Nanobody substitutions against a GyrI-like small molecule binding domain-containing protein

The target was a GyrI-like small molecule binding domain-containing protein from a marine sediment metagenome.

Target sequence: MEKILIATVQHKHGTNFYAAKSLSGLTKQLAKYTRDWWDKECFDIQMPKSEIDQVDTYFINVDSESLELSGHIEIYD

Starting nanobody, numbered sequentially along the chain: QVQLVESGGGSVQAGGSLRLSCVASGDFSSLTQMGWFRQAPGKEREGVAALYENVGWTYYADSVKGRFTVSLDNAKNTVYLQMNSLKPEDTALYYCAARSKLSFSFLNEKPYKYWGQGTQVTVSA

Backbone model:
């Protein structure tokens, strides 16, 4: 039985869902999301090199968006 | 505004147990993530355990896994650190910390906004 984690990003255009087997897998996807929007949402903040810091810095400073994390979820066939 | 107060520190022989408490005052409902950190003499402060309140996630440093347990009592606004099988290398000043937003850096002190004064734990051989 496989377990996954889900992260959600609520923004003004809707909600994004990200799934992975681990926090590190979510971090990779979320960091890409934050990089895609960095110049627009965080234009006056230098982007950190580490992906964890990218995620943390983005959601600390972009008040209009929210990040949530699920518990472990079992996958059924 | 949140104030954190640690208690429960003391001296114990190796193999013993202690339970630390961290009482939060002020707007406890604004907190999402709580953690325990420690600083041994001459060393940098390091993360020990953290808890993400929404879903009861707990996260531990490798050095304490299986020995320490973090838990929350919402009715008392209190976070606990149960420390079992204590070793001399666990000797440190232990701090409680908190923040209002989720951080994937569970054991990194940088994202934590609120800090207690610390409670001393001393483990003798």
């Amino acid at each position: 039985m496989e377990k996954i984690l889900i992260a959600t990003v609520q923004h003004k255009h809707g909600t994004n869902f990200y799934a992975a087997k681990s926090l590190s897998g979510l971090t990779k996807q979320l960091a890409k999301y934050t990089r895609d929007w960095w110049d627009k949402e965080c234009f006056d903040i230098q982007m950190p090199k580490s992906e964890i810091d990218q995620v943390d810095t983005y959601f600390i400073n972009v008040d209009s968006e929210s990040l949530e994390l699920s518990g472990h979820i079992e996958i059924y066939d | 505004q949140v104030q954190l107060v640690e208690s429960g520190g003391g001296s114990v022989q190796a193999g013993g147990s202690l339970r630390l408490s961290c009482v939060a005052s002020g707007d406890f409902s604004s907190l999402t993530q709580m953690g325990w950190f420690r600083q041994a003499p001459g060393k940098e402060r390091e993360g020990v355990a953290a808890l993400y309140e929404n879903v009861g996630w707990t996260y531990y440093a490798d050095s304490v896994k299986g020995r320490f347990t973090v838990s929350l009592d919402n009715a008392k606004n209190t976070v606990y650190l149960q420390m079992n099988s204590l070793k001399p290398e666990d000797t440190a000043l232990y701090y409680c910390a908190a923040r209002s937003k989720l951080s994937f850096s569970f054991l990194n002190e940088k994202p934590y906004k609120y800090w207690g004064q610390g409670t001393q734990v001393t483990v003798s051989a």

All structures and binding effects described here were inferred by computation, and none was observed experimentally.

Variant 1. Binding to the target after W57Y/F104N was predicted to be greatly reduced relative to the starting design, which remained the reference. The binder's Trp57, in CDR2, had lain against target Leu5, Leu23, Leu69 and His72 and hydrogen-bonded to the Ser70 backbone. Its Phe104, in CDR3, had nestled among target Leu23, Leu30, Leu67 and Leu69, with a backbone hydrogen bond to Asp56. The variant could not be placed reliably. A polar amide among those leucines was a plausible liability, though the pairing left the cause open.

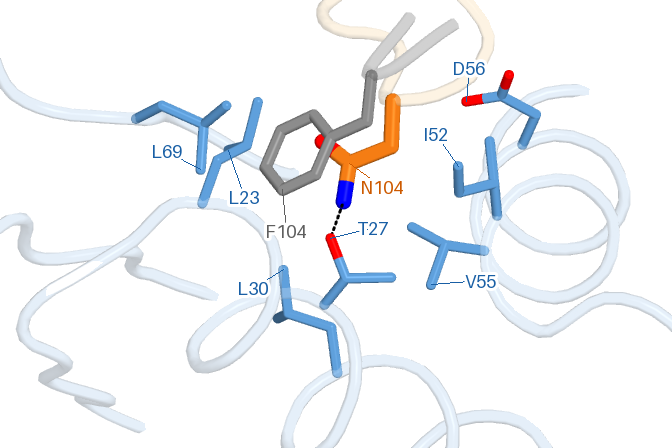
F104N is shown near target Leu23, Leu30, Asp56 and Leu69, with the old side chain gray, the new one orange and target residues blue. Throughout, dashed lines are the polar contacts of just the one model drawn; the text counts only contacts that most of the models share.

Variant 2. The S105D mutant was expected to bind less avidly than the reference and was dropped. Ser105, in the binder's CDR3, had hydrogen-bonded to target Asp56, and no dependable pose emerged for its replacement. With the loop in this arrangement, aspartate probably exchanged a hydrogen-bond donor for a repelling charge.

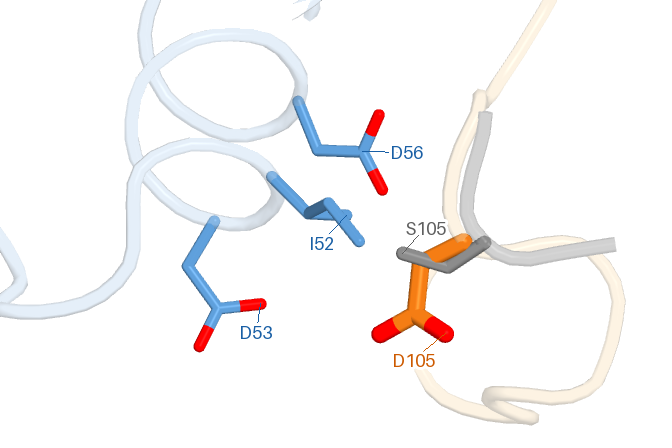
S105D is shown with target Ile52, Asp53 and Asp56.

Variant 3. Engineering Y52F/W57Y into the binder made it a looser predicted partner, so the reference stood. The binder's Tyr52, in CDR2, had rested on target Leu69. Phenylalanine removed its hydroxyl, while tyrosine at 57 offered a smaller ring than tryptophan. The resulting pose was uncertain, and neither substitution could be singled out.

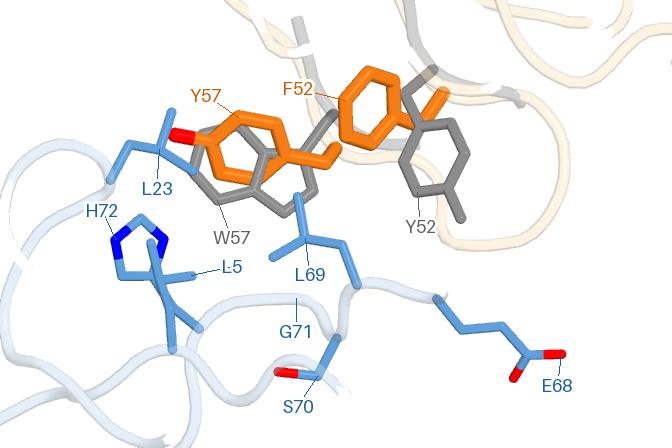
Y52F/W57Y is shown with target Leu5, Leu23, Glu68, Leu69 and His72.

Variant 4. With L102Y, the binder was modelled to grip the target far worse, and the substitution was discarded. The binder's Leu102, in CDR3, had lain along the target strand at Leu67, Glu68 and Leu69. No trustworthy pose was found with tyrosine, whose longer, rigid side chain may have suited that surface poorly.

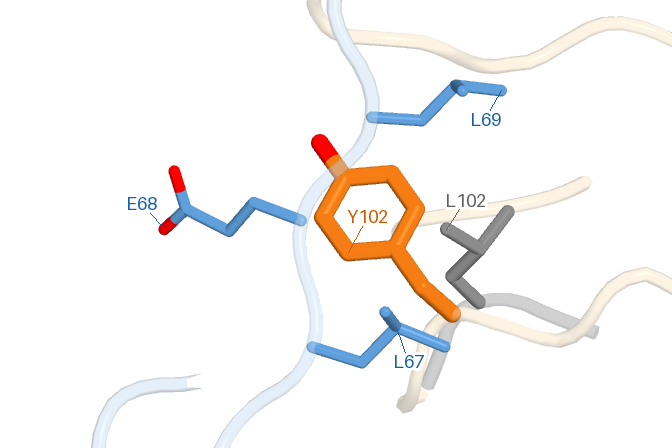
L102Y, laid onto the earlier design's pose, is shown with target Leu67, Glu68 and Leu69.

Variant 5. For S105D/P111L, the computed result was a loss of binding relative to the reference, which was retained. The binder's Pro111, also in CDR3, had only grazed target Asp56. Leucine there did not make up for replacing the hydrogen-bonding Ser105, and the complex again had no reliable geometry.

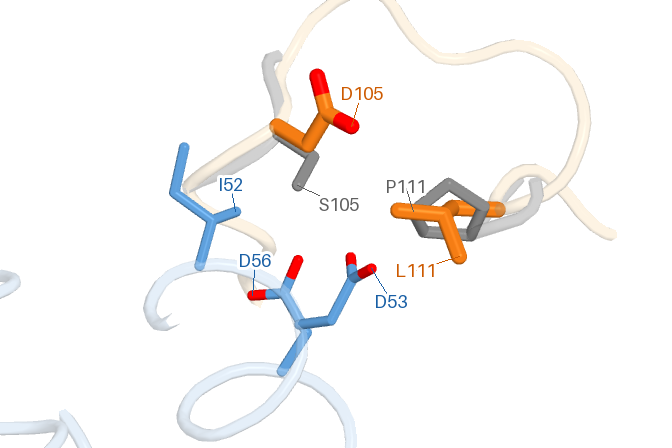
S105D/P111L is shown with target Ile52, Asp53 and Asp56.

Variant 6. Predicted binding after L102R was reduced, and the binder kept Leu102. Arginine might in principle have paired with target Glu68, but no settled pose supported this. Losing compact, nonpolar contact with target Leu67 and Leu69 was a likely cost.

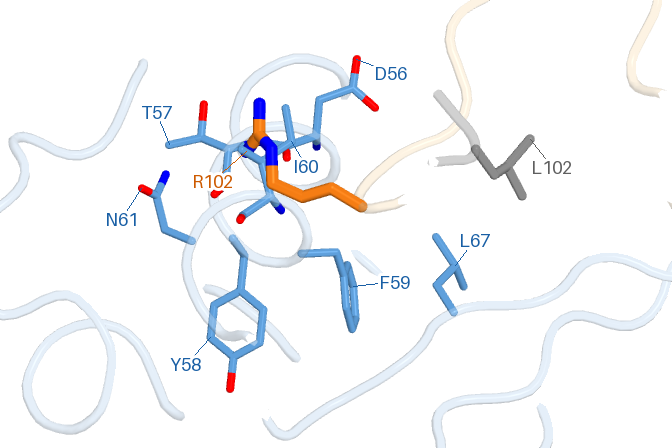
L102R, laid onto the earlier design's pose, is shown with target Asp56, Phe59, Ile60 and Leu67.

Variant 7. The Y52H/L102H mutant was expected to bind far less avidly than the reference and was set aside. Both original binder residues had touched target Leu69, and both became more polar histidines. This may have weakened the hydrophobic cover over the strand, although the pose was too uncertain to tell.

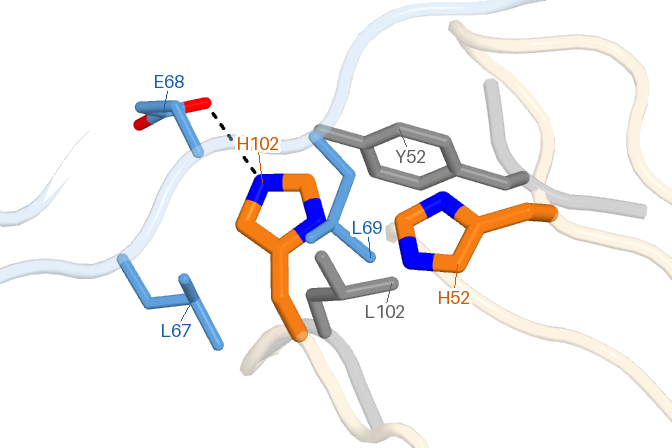
Y52H/L102H is shown with target Leu67, Glu68 and Leu69.

Variant 8. Engineering W57Y/F104L into the binder made it a tighter predicted partner, and this became the reference. The binder's Tyr57 retained target Leu5, Leu69 and His72 but gave up Leu23 and the bond to Ser70. Its Leu104 kept only Leu69 of the phenylalanine's partners. Elsewhere, binder Tyr59 reached target Leu23, and binder Ser105 now rested on target Ile52 instead of bonding to Asp56.

The contacts lost at the substituted positions did not explain the gain, which may have reflected a reseating of the loops. The comparison with variant 1 was more informative: with Tyr57 in both, leucine at 104 far outperformed asparagine, consistent with a need for a hydrophobic side chain.

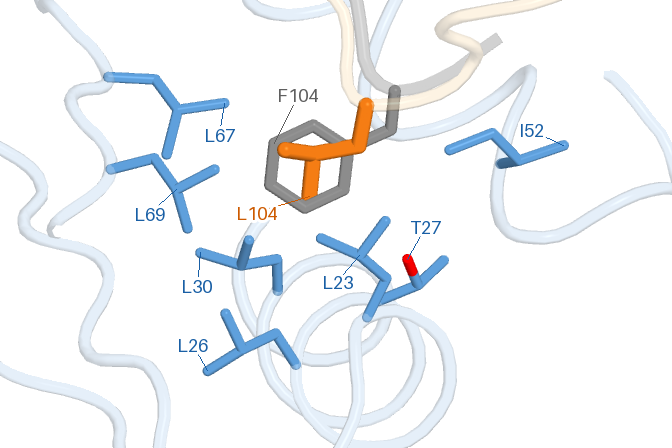
F104L is shown with target Leu23, Leu30, Leu67 and Leu69.

Variant 9. With S105D/P111L, the binder was modelled to grip better than the new reference, and both substitutions were carried forward. Binder Leu111 made fuller contact with target Asp56 than proline had. Binder Asp105 stayed against target Ile52, though close to the like charge of Asp53. The same pair had lost in variant 5, so context mattered: here Ser105 apparently had no hydrogen bond left to forfeit. Neither substitution was tested alone in this background.

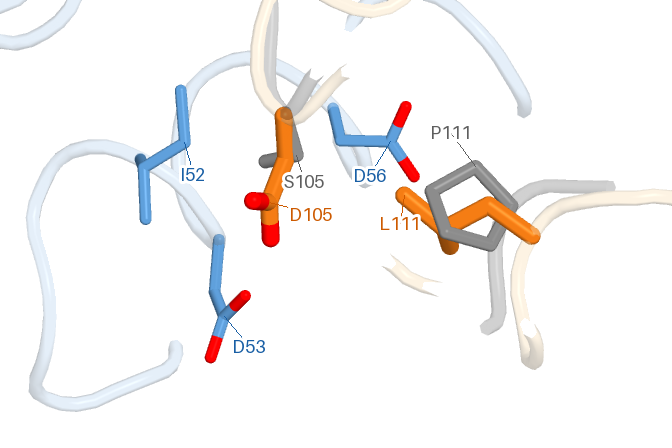
S105D/P111L is shown with target Ile52, Asp53 and Asp56.

Variant 10. For S103I, the computed result was a gain in binding, making it the reference. The binder's Ser103, in CDR3, had hydrogen-bonded to target Asp56, whereas isoleucine lay against both Asp56 and Ile60 on the helix. Neighboring binder Leu104 picked up target Ile52 and Val55 and a backbone hydrogen bond to Asp56. Added nonpolar contact and a better-seated loop appeared to outweigh the lost serine bond.

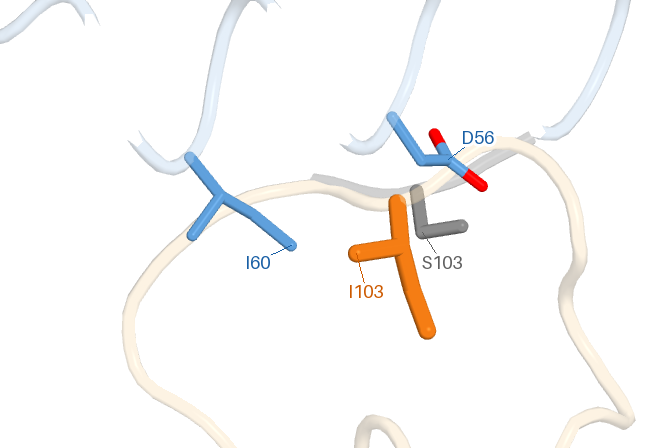
S103I is shown with target Asp56 and Ile60.

Variant 11. Predicted binding after R99K/L102Y was greatly reduced, and the pair was rejected. The binder's Arg99, in CDR3, had only brushed target Ile60, while its Leu102 had sat on Leu67 and Glu68. No credible pose was obtained. Variant 4 made the tyrosine the likelier cause, but the lysine's effect was not isolated.

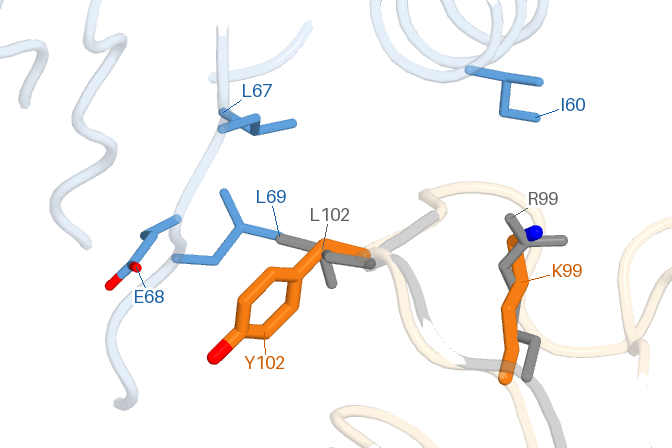
R99K/L102Y is shown with target Ile60, Leu67, Glu68 and Leu69.

Variant 12. The G56D/L102Y mutant was expected to bind less avidly than the reference and was not kept. In CDR2, binder Gly56 had made no lasting contact, and aspartate added a hydrogen bond to target His72. Binder Tyr102 shifted from target Leu67 toward Leu69 while keeping Glu68. Binder Tyr57 and Leu104 reached target Leu23, and Leu104 also reached Thr27. However, Tyr57 left target Leu69, and binder Ile103 lost both helix contacts, suggesting a costly displacement.

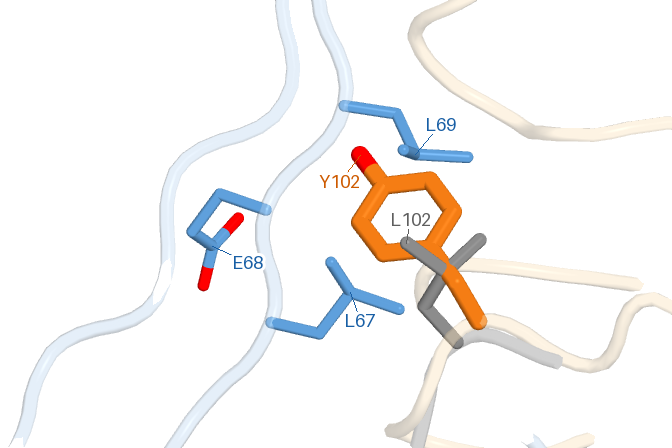
L102Y is shown with target Leu67, Glu68 and Leu69.

Variant 13. Engineering L102Y alone into the reference made it a much looser predicted partner, so leucine stayed. The tyrosine again lay on target Glu68 and Leu69, and binder Tyr57 again lost Leu69. Binder Leu104 traded target Ile52 and Leu67 for Thr27. The ring thus seemed to disturb its neighbors' packing. The milder loss in variant 12 suggested that G56D had partly compensated.

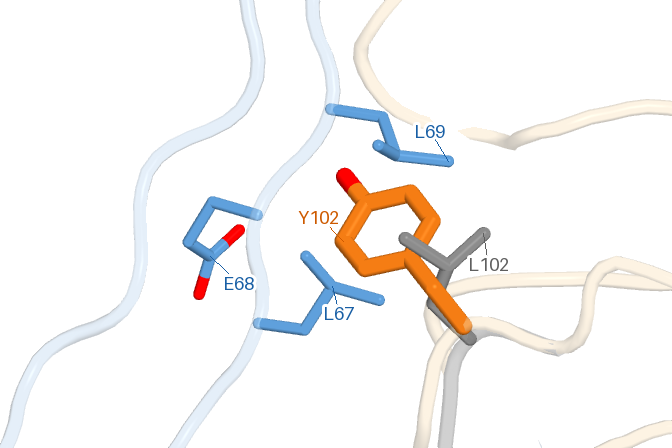
L102Y is shown with target Leu67, Glu68 and Leu69.

Variant 14. With K101W/I103R, the binder was modelled to grip far worse, leaving the reference unchanged. The binder's Lys101, in CDR3, had formed a salt bridge with target Asp63 and a hydrogen bond to the Phe59 backbone. Tryptophan held no stable contact. Binder Arg103 still lay against target Asp56 and Ile60, but binder Leu111 lost Asp56. Removing the lysine's polar anchor was the most evident explanation, though the arginine may have contributed.

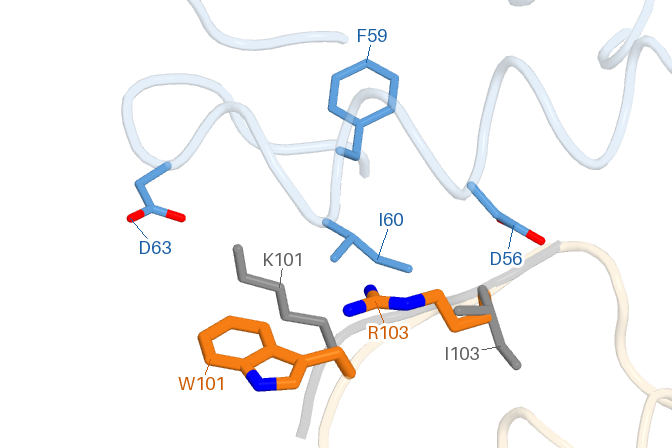
K101W/I103R is shown with target Asp56, Phe59, Ile60 and Asp63.

Variant 15. For L104I, computed binding was about level with the reference, which was retained. The isoleucine kept target Val55 and the backbone bond to Asp56, exchanging Ile52 and Leu67 for Thr27. Binder Leu111 additionally reached target Ile60. The site appeared to accept either aliphatic shape.

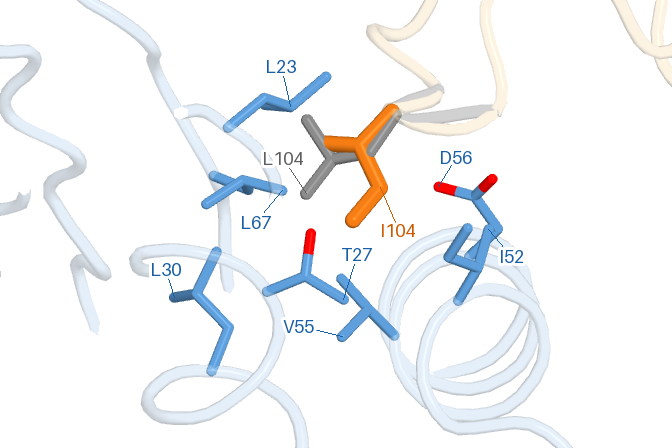
L104I is shown with target Thr27, Ile52, Val55, Asp56 and Leu67.

Variant 16. Predicted binding after L31I/L102Y was greatly reduced, and neither substitution was adopted. Binder position 31, in CDR1, had no persistent target contact with either residue. Binder Tyr102 spanned target Leu67 to Leu69 and even hydrogen-bonded to Glu68, yet binder Tyr57 and Leu104 lost the same partners as in variant 13. Richer contact at one residue apparently did not repay the disruption around it.

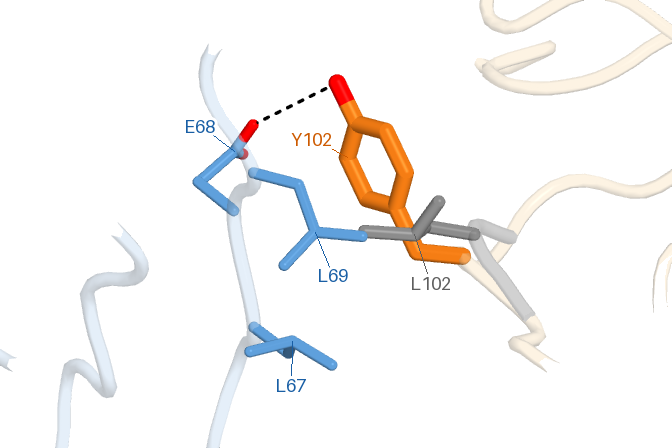
L102Y is shown with target Leu67, Glu68 and Leu69.

The best design overall was variant 10, carrying W57Y/S103I/F104L/S105D/P111L. It was predicted to bind far better than the start, with a confidently modelled interface.

Final sequence: QVQLVESGGGSVQAGGSLRLSCVASGDFSSLTQMGWFRQAPGKEREGVAALYENVGYTYYADSVKGRFTVSLDNAKNTVYLQMNSLKPEDTALYYCAARSKLILDFLNEKLYKYWGQGTQVTVSA

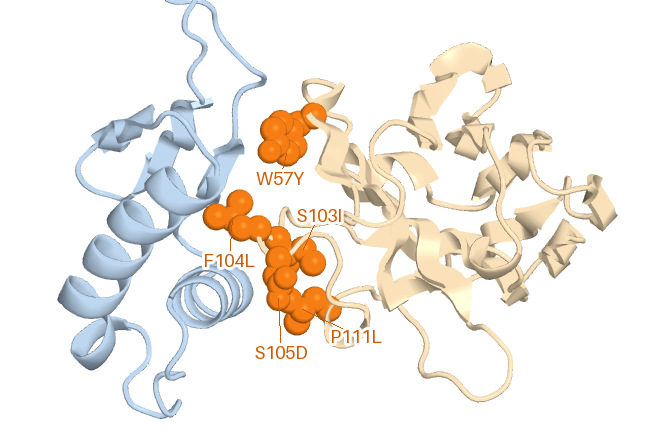
The whole final complex is shown with the target pale blue, the binder pale orange and the side chains that differ from the start as orange spheres.

For this target, the predictions favored a CDR3 that bridged helix and strand with aliphatic side chains. Leu102 covered target Leu67 and Glu68, Ile103 covered Asp56 and Ile60, and leucine at 104 met Ile52, Val55 and Leu67, with isoleucine about as good. Binder Phe106 lay on target Leu23 and Leu69, and Leu111 on Asp56. The modelled polar anchors were binder Lys101, reaching target Asp63 and the Phe59 backbone, and the backbones of binder residues 104 and 105, bonding to Asp56. In CDR2, Tyr52 and Tyr57 covered target Leu69, with Tyr57 also on Leu5, while Tyr52 and Asn54 hydrogen-bonded to Glu68 and Val55 rested on Ser70 and Gly71.

The predictions argued most clearly against tyrosine or arginine at binder position 102. Histidine at 52 or 102, asparagine at 104 and tryptophan at 101 were also disfavored, though each was tested only in a pair. Asp105 was favored only together with Leu111 and after W57Y/F104L, and its closeness to target Asp53 remained a possible liability.